Target, a PqqD family protein from Nitrobacteraceae: MKSCVVFRPNPPKLFMLNLNAWLIFELCDGSSPDHVAQRYRKSVADQMSEREADRHLTIGIKNLHDQGLIELKVTD

Starting antibody Fv, with heavy (HC) and light (LC) chains each numbered sequentially: VH: QVQLVQSGAEVKKPGASVKVSCKAFGYTSTLYFIHWVRQAPGQGLEWVGWINIYDGQTRYAQKFQGRVTMTRDTSISTAYMELSRLRSDDTAVYYCARSEVIFPGILGSWGQGTMVTVSS VL: DIQMTQSPSSVSASVGDRVTIACQASQYIDSNLNWYQQRPGKAPQLLIYKAYILESGVPSRFSGSGSGTDFTLTINSLQPEDFATYYCQQGYSLRGTFGGGTKLEIK

Predicted starting complex, target first:
Amino acid sequence: MKSCVVFRPNPPKLFMLNLNAWLIFELCDGSSPDHVAQRYRKSVADQMSEREADRHLTIGIKNLHDQGLIELKVTD
Amino acid sequence: QVQLVQSGAEVKKPGASVKVSCKAFGYTSTLYFIHWVRQAPGQGLEWVGWINIYDGQTRYAQKFQGRVTMTRDTSISTAYMELSRLRSDDTAVYYCARSEVIFPGILGSWGQGTMVTVSS
Amino acid sequence: DIQMTQSPSSVSASVGDRVTIACQASQYIDSNLNWYQQRPGKAPQLLIYKAYILESGVPSRFSGSGSGTDFTLTINSLQPEDFATYYCQQGYSLRGTFGGGTKLEIK
Repeated sequence: MKSCVVFRPNPPKLFMLNLNAWLIFELCDGSSPDHVAQRYRKSVADQMSEREADRHLTIGIKNLHDQGLIELKVTD
Repeated sequence: QVQLVQSGAEVKKPGASVKVSCKAFGYTSTLYFIHWVRQAPGQGLEWVGWINIYDGQTRYAQKFQGRVTMTRDTSISTAYMELSRLRSDDTAVYYCARSEVIFPGILGSWGQGTMVTVSS
Repeated sequence: DIQMTQSPSSVSASVGDRVTIACQASQYIDSNLNWYQQRPGKAPQLLIYKAYILESGVPSRFSGSGSGTDFTLTINSLQPEDFATYYCQQGYSLRGTFGGGTKLEIK
């Protein structure tokens, strides 16, 4: 299993991301929520159902945001 | 599992205001919306608006603009909807419903409803 | 605003029947169509989201289809607990528009 080390500068901290968290981190590129969800489902389609993918994405997004690794903006 | 618990039934006179609360249990993040949806007796569901719990941003259905205010208190995981200048056709059950910020249009959890009766 | 037209407004059917409920959006919403079940005296519950994905715990006799503007909820082999009111709702614009509902009654 491969992982990624990510540095957050304020406050300084190193994080270890497993492959799933790393994938979600990379997908959070400013795209709309629907686009991120579609790409995530496609990336994990051989591993889980679409409902399971949506649930895993939701949890992963919350964890990354809580650690300060991503920002979320909601536009109308 | 997320639960939404709403405040109790209200009886109001025309011209008054009502404030309904919706408390979220079993969730530790603020990354969600609370939508308010009402249902008059024997009628369908009518969307009133939403509040983004993270930043407090709101959006109201045009019909309610100027009469509805949605707020939240993140320290107690509670959202509020206040409807002013009540009239008899505001008599309805008012539901709160929760969506995830990543899936904002999907109302996955619902409160039990709060009956608001507006009568002379 | 996106308007949702749901038909029929009511259906009378027997246990074991197949029932189809239609929902049409006034503009393109991709697959952002959700279905809710409301039993008498209860809050609505999410049944299907994104047109076809069953929520956890929803029996496989329920299915959804469609994209763009035309959507269908199908219930195969109706059970006594399926007699309820069904609502479609668009999740495209974040303005929560619901269809008028379809009341499914026992014949």

Every structure and binding outcome here is a computed prediction, and nothing has been measured.

## Candidate 1

The variant with LC Y49L and Y52F has lower predicted target affinity than the running best, here the starting design. There, LC Y49 hydrogen-bonds to target D54, and LC Y52 to target E50. Neither new side chain can donate a hydrogen bond to these carboxylates. That is a plausible cost, although the candidate cannot be placed reliably on the target.

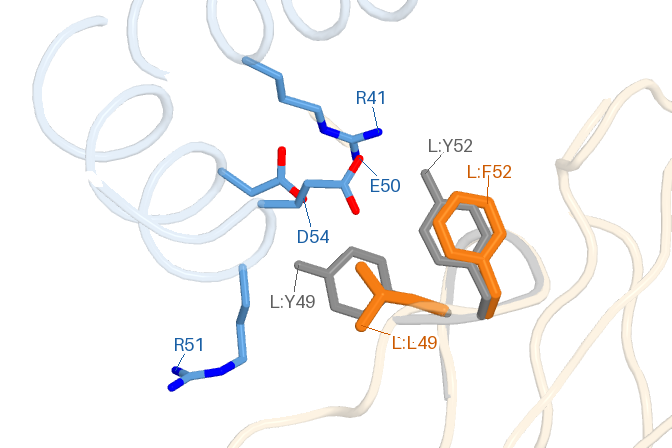
LC Y49L and Y52F overlaid on the earlier pose, with old side chains gray, new ones orange and target R41, E50, R51 and D54 blue. The close-ups each come from a single predicted structure, whose polar contacts are dashed; the text counts only contacts that most of the models share.

## Candidate 2

With HC L31V, HC F103M and LC S56R, modelled binding drops. In the running best, HC L31 rests against target K62, H65 and L72, HC F103 meets target A37 and D54, and LC S56 grazes target R51. The new binding geometry is uncertain. A shorter valine, a lost aromatic ring or an arginine near another positive charge could each be responsible.

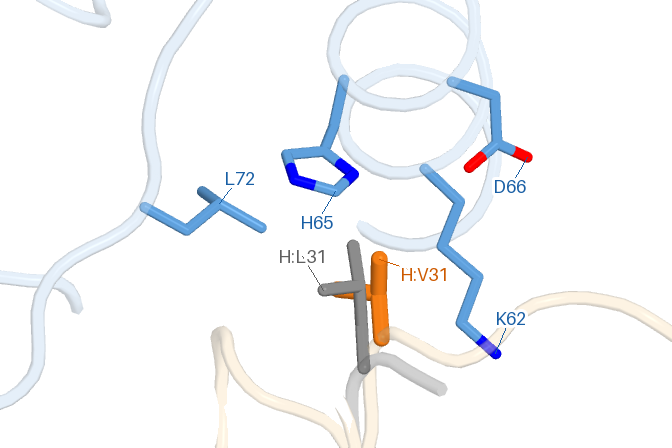
HC L31V beside target K62, H65, D66 and L72.

## Candidate 3

In silico, LC Y49W and Y52W should lower affinity for the target. No dependable pose emerges. Tryptophan remains aromatic and can donate a hydrogen bond, but its larger ring holds the donor elsewhere, so it may not reproduce the tyrosines' bonds to target D54 and E50.

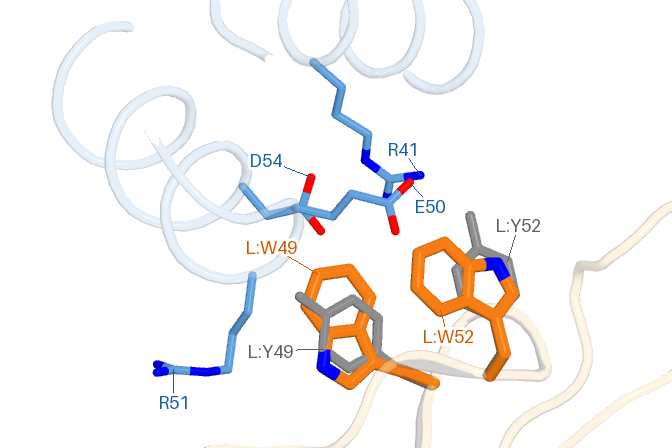
LC Y49W and Y52W overlaid on the earlier pose, near target R41, E50, R51 and D54.

## Candidate 4

Our model suggests that HC Y54K, HC F103Y and LC Y49F together hinder recognition of the target. They remove the ring lying against target H65, add a hydroxyl to the ring beside target A37, and delete the hydroxyl bonded to target D54, respectively. Without a trustworthy structure, the contacts cannot show which matters most.

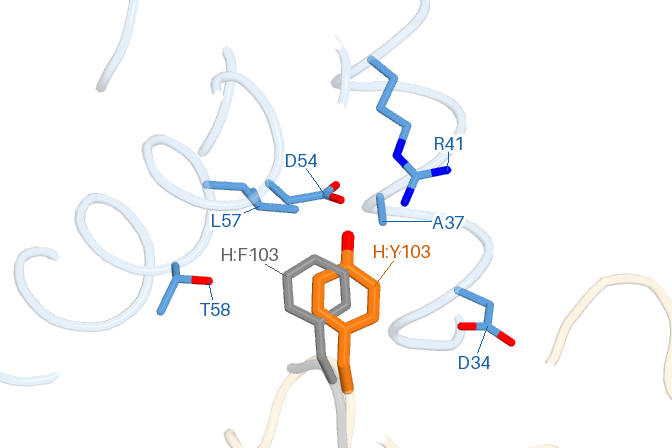
HC F103Y overlaid on the earlier pose, among target D34, A37, R41, D54, L57 and T58.

## Candidate 5

The variant with LC I53L, L54I and L94N has lower predicted affinity than the running best. LC I53 originally sits against target E50 and R51, while LC L54 only brushes target R51 and LC L94 skims target V74 to D76. Altered branching at LC 53 might spoil the fit, but the candidate's placement is too uncertain to tell.

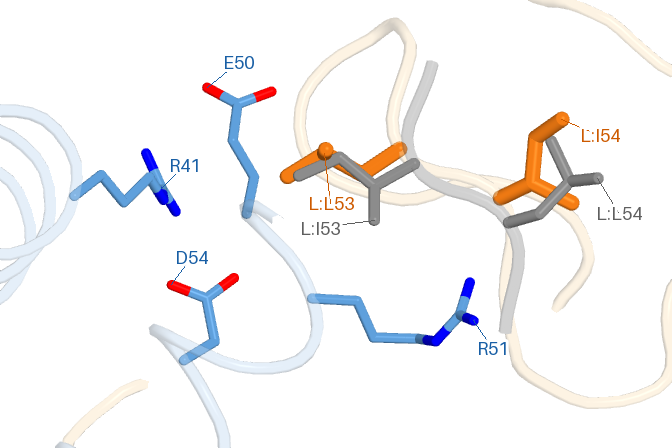
LC I53L and L54I near target R41, E50, R51 and D54.

## Candidate 6

With HC N52Y and LC Y52R, modelled binding rises. At HC 52, tyrosine turns a marginal contact with target V74 into full packing. At LC 52, arginine replaces the hydrogen bond to target E50 with a salt bridge. HC V101 also gains contact with target L72. Both covering a hydrophobic residue and pairing opposite charges could help, and both changes carry forward.

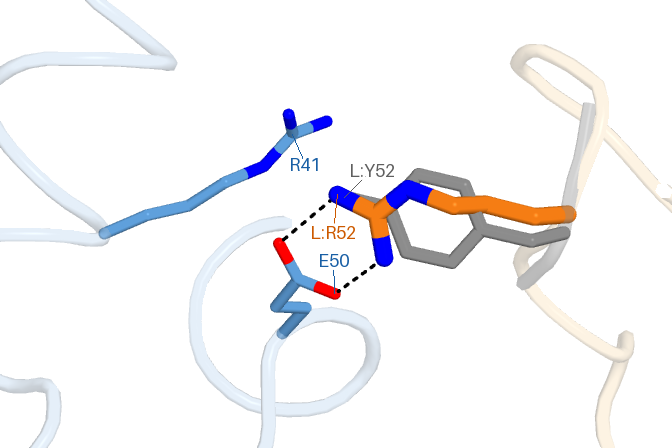
LC Y52R with target R41 and E50.

## Candidate 7

In silico, LC I53Q and L54Y should lower affinity sharply. Glutamine puts a polar group where LC I53 lies against target E50 and R51, and tyrosine adds bulk at a position that scarcely reaches the target. Lost nonpolar packing or a distorted CDR-L2 loop are possible causes, with no reliable pose to confirm either.

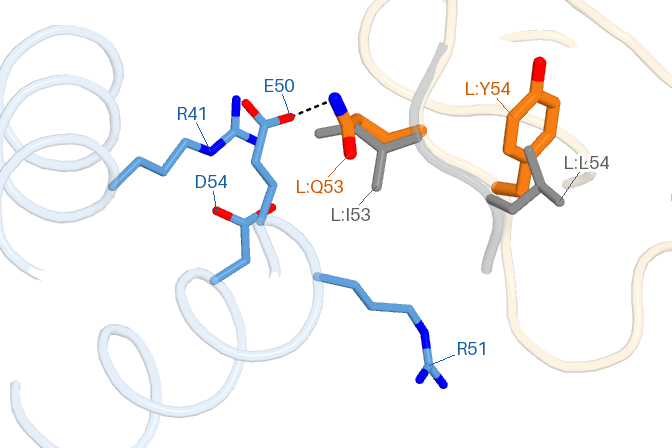
LC I53Q and L54Y near target R41, E50, R51 and D54.

## Candidate 8

Our model suggests that HC I102F and P104R enhance recognition of the target. Isoleucine at HC 102 touches target P33 and T58, whereas phenylalanine reaches target P33, V36 and I61, a hydrophobic patch that seems suited to a broad ring. At HC 104, proline makes no stable contact and arginine just reaches target V74 and T75. The contacts point toward the phenylalanine, but it is not tested alone. Both changes join the running best.

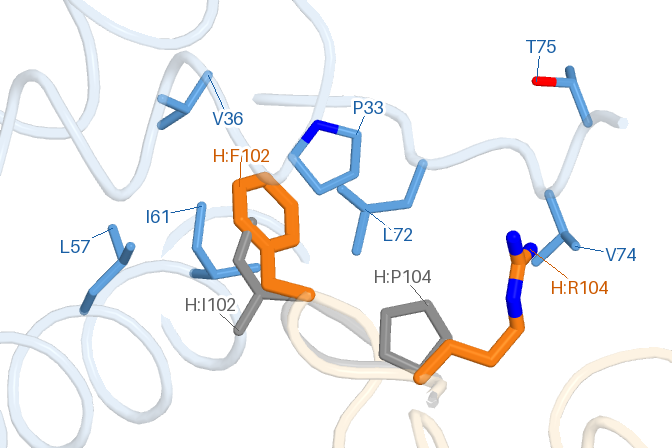
HC I102F and P104R among target P33, V36, L57, I61, L72, V74 and T75.

## Candidate 9

The variant with HC Y54W and E100D has lower predicted affinity than the running best. HC 54 still meets target H65, HC 100 still meets target T58, and HC W50 even gains packing against target V74. The contacts do not explain the loss.

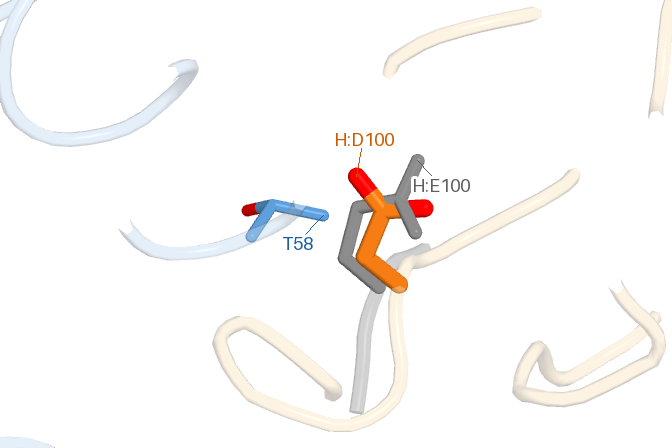
HC E100D beside target T58.

## Candidate 10

With HC Y52R, HC R59A and LC E55L, modelled binding drops steeply. The changes remove the ring covering target V74, the charge paired with target D76, and an acid at the edge of target R51. The complex cannot be modelled with confidence, but giving up packing and charge complementarity together could account for a large loss.

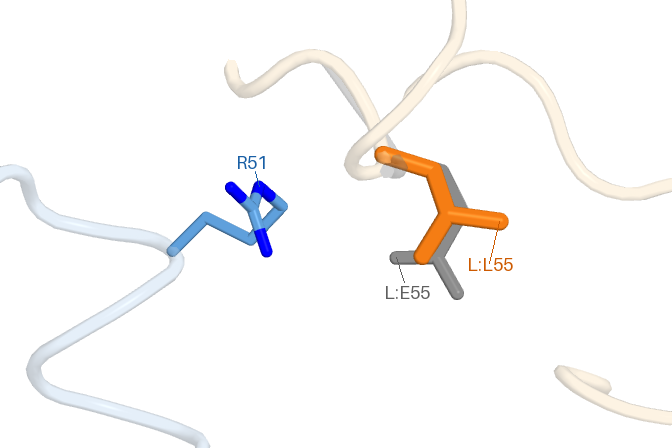
LC E55L overlaid on the earlier pose, beside target R51.

## Candidate 11

In silico, HC L31Y and F102L should lower affinity greatly. HC Y31 forms hydrogen bonds to target H65 and D66 but gives up target L72. HC L102 touches target L57 and I61, leaving P33 and V36. Elsewhere, HC Y54 loses target H65, and target R51 trades LC S56 for packing with LC Y49 and a salt bridge with LC E55. The new polar bonds apparently fail to repay the lost hydrophobic contacts.

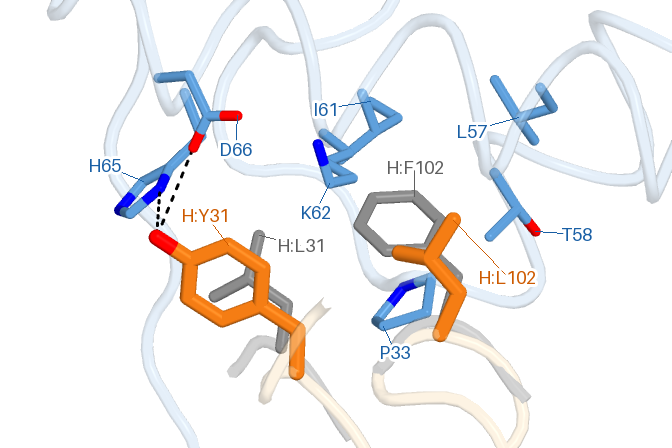
HC L31Y and F102L among target P33, L57, T58, I61, K62, H65 and D66.

## Candidate 12

Our model suggests that HC G108D, LC L94Y and LC G96L enhance recognition of the target. LC Y94 lies against target D76, as the leucine does in the running best, and neither glycine site has a lasting target contact before or after. However, HC W50 now meets target V74 and LC Y49 meets target R51. Replacing flexible glycines may settle the loops, or tyrosine may better suit its polar neighbor. All three changes carry forward.

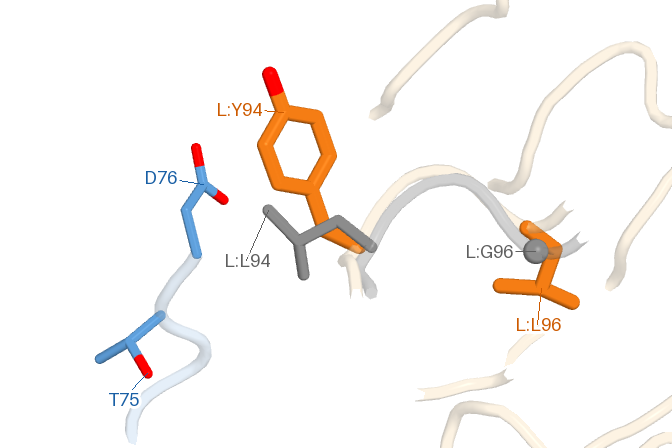
LC L94Y and G96L with target T75 and D76.

## Candidate 13

The variant with HC Y54W and R59K has lower predicted affinity than the running best. Tryptophan keeps the contact with target H65 and lysine keeps the salt bridge to target D76, so the contacts offer no clear cause. HC Y54W also accompanies the loss in candidate 9, which makes it suspect without isolating it.

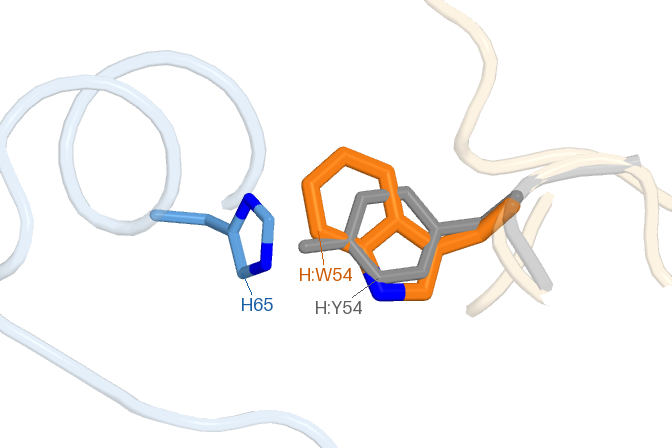
HC Y54W beside target H65.

## Candidate 14

With the reversions HC F102I and LC Y94L, modelled binding drops. In the running best, HC F102 spans target P33, V36, L57 and I61, of which isoleucine keeps only L57 and I61. LC 94 still touches target D76. HC Q57 gains target V74, but HC R104 loses a hydrogen bond to the backbone of target T75, and LC Y49 parts from target R51. The larger rings may therefore support contacts beyond their own.

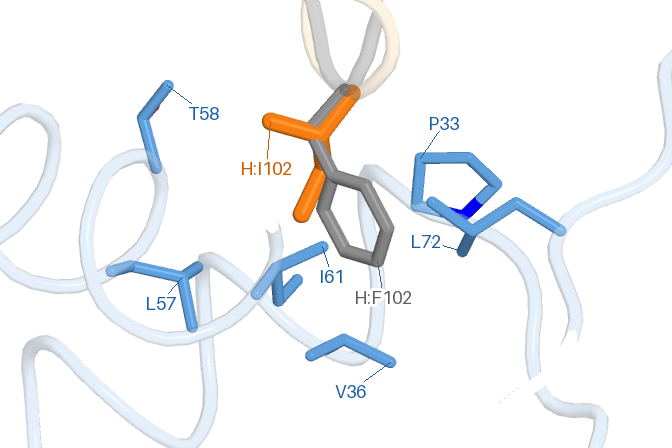
HC F102I among target P33, V36, L57, T58, I61 and L72.

## Candidate 15

In silico, HC W50I and LC R52K should lower affinity for the target. The smaller isoleucine at HC 50 no longer holds target V74, while lysine at LC 52 preserves the salt bridge to target E50. Lost packing is the more visible explanation, though lysine may also be an imperfect substitute for arginine.

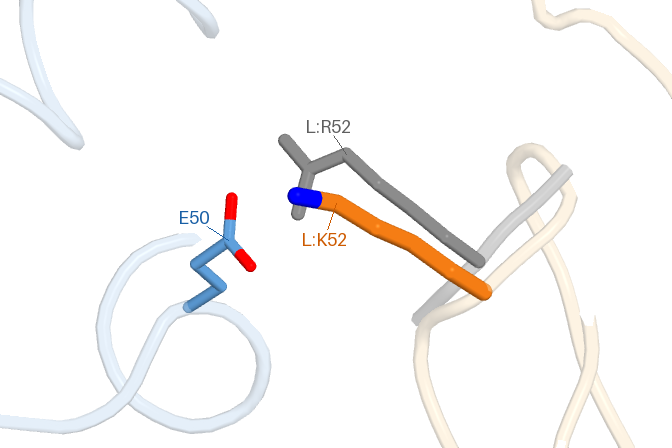
LC R52K beside target E50.

## Candidate 16

Our model suggests that HC Y54N and F102I leave recognition about the same, and the running best is retained. HC N54 lets go of target H65. HC I102 loses target V36 but keeps P33, L57 and I61 and adds T58. HC Q57 gains target V74, while target K62 loses HC S29 and sits near the like-charged HC R98. Isoleucine thus seems workable at HC 102, hinting that LC Y94L contributes to the loss in candidate 14, unless HC Y54N compensates here.

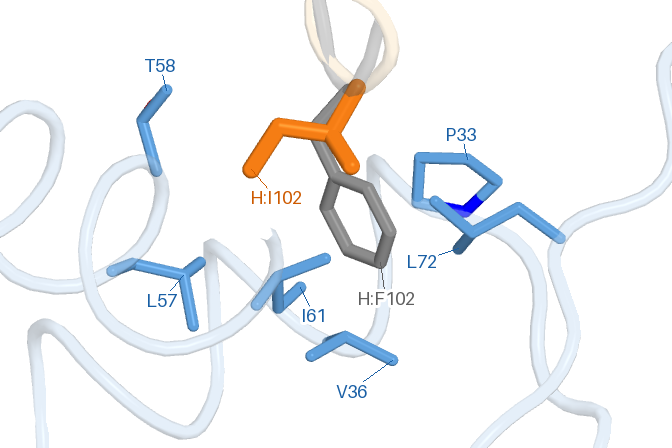
HC F102I with target P33, V36, L57, T58, I61 and L72.

## Candidate 17

The variant with HC L31Q and LC Y49Q has far lower predicted affinity than the running best. Like tyrosine in candidate 11, HC Q31 hydrogen-bonds to target H65 and D66 but abandons L72. LC Q49 loses the hydrogen bond to target D54, which it now hardly reaches, and the packing against target R51. HC S29 also leaves target K62, LC I53 leaves target E50, and LC K50 approaches the like-charged target R41. Flexible amides appear to be poor replacements at one or both sites.

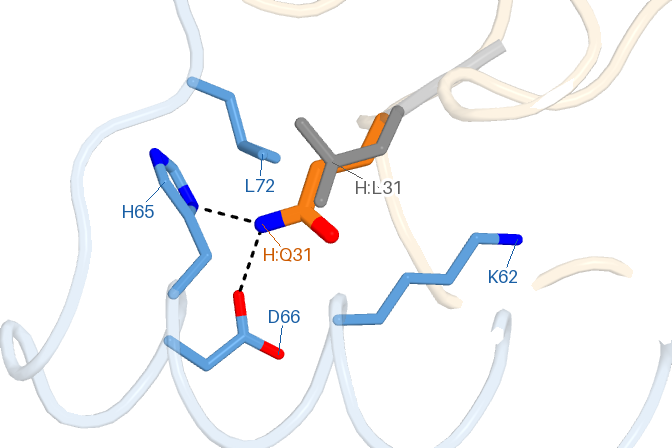
HC L31Q beside target K62, H65, D66 and L72.

## The final design and what the target wants

The overall best is candidate 12: VH: QVQLVQSGAEVKKPGASVKVSCKAFGYTSTLYFIHWVRQAPGQGLEWVGWIYIYDGQTRYAQKFQGRVTMTRDTSISTAYMELSRLRSDDTAVYYCARSEVFFRGILDSWGQGTMVTVSS VL: DIQMTQSPSSVSASVGDRVTIACQASQYIDSNLNWYQQRPGKAPQLLIYKARILESGVPSRFSGSGSGTDFTLTINSLQPEDFATYYCQQGYSYRLTFGGGTKLEIK

It carries HC N52Y, I102F, P104R and G108D with LC Y52R, L94Y and G96L. Its predicted binding is far better than that of the starting design, and its interface is modelled with moderate confidence.

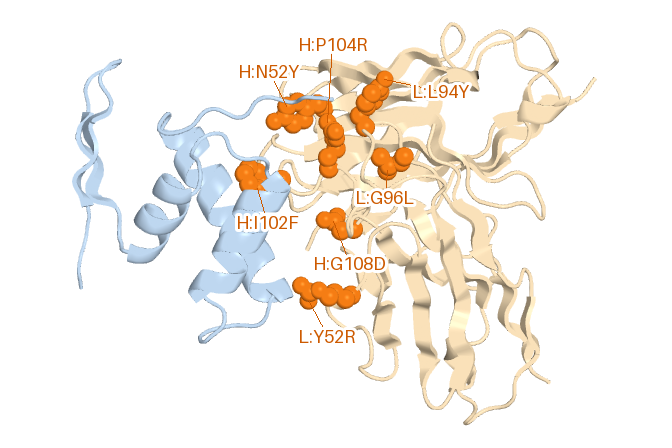
The whole final complex, with the target pale blue, the binder pale orange and side chains that differ from the start as orange spheres.

The predictions favor nonpolar cover for two regions of the target. The helical patch of P33, V36, L57 and I61 takes a hydrophobic residue at HC 102, where phenylalanine is retained and isoleucine is tolerated in one setting, with HC F103 alongside at target A37. In the target loop, L72 takes the aliphatic HC L31 and V101, and target V74 takes the aromatic HC F33, W50 and Y52.

Around these, the predictions favor complementary charges: LC K50 for target D34, LC R52 for target E50, HC R59 for target D76 and HC E100 for target K62. They also favor keeping the hydrogen-bonding tyrosine at LC 49 for target D54, isoleucine at LC 53 against target E50 and R51, and probably tyrosine at LC 94 beside target D76.

Every candidate combines changes, so advice on single positions is an inference. On that footing, the predictions argue against replacing HC L31, LC Y49 or LC I53, shrinking HC W50, or placing tryptophan at HC 54. They particularly disfavor designs that gain hydrogen bonds to target H65 and D66 while giving up the hydrophobic contact between HC 31 and target L72.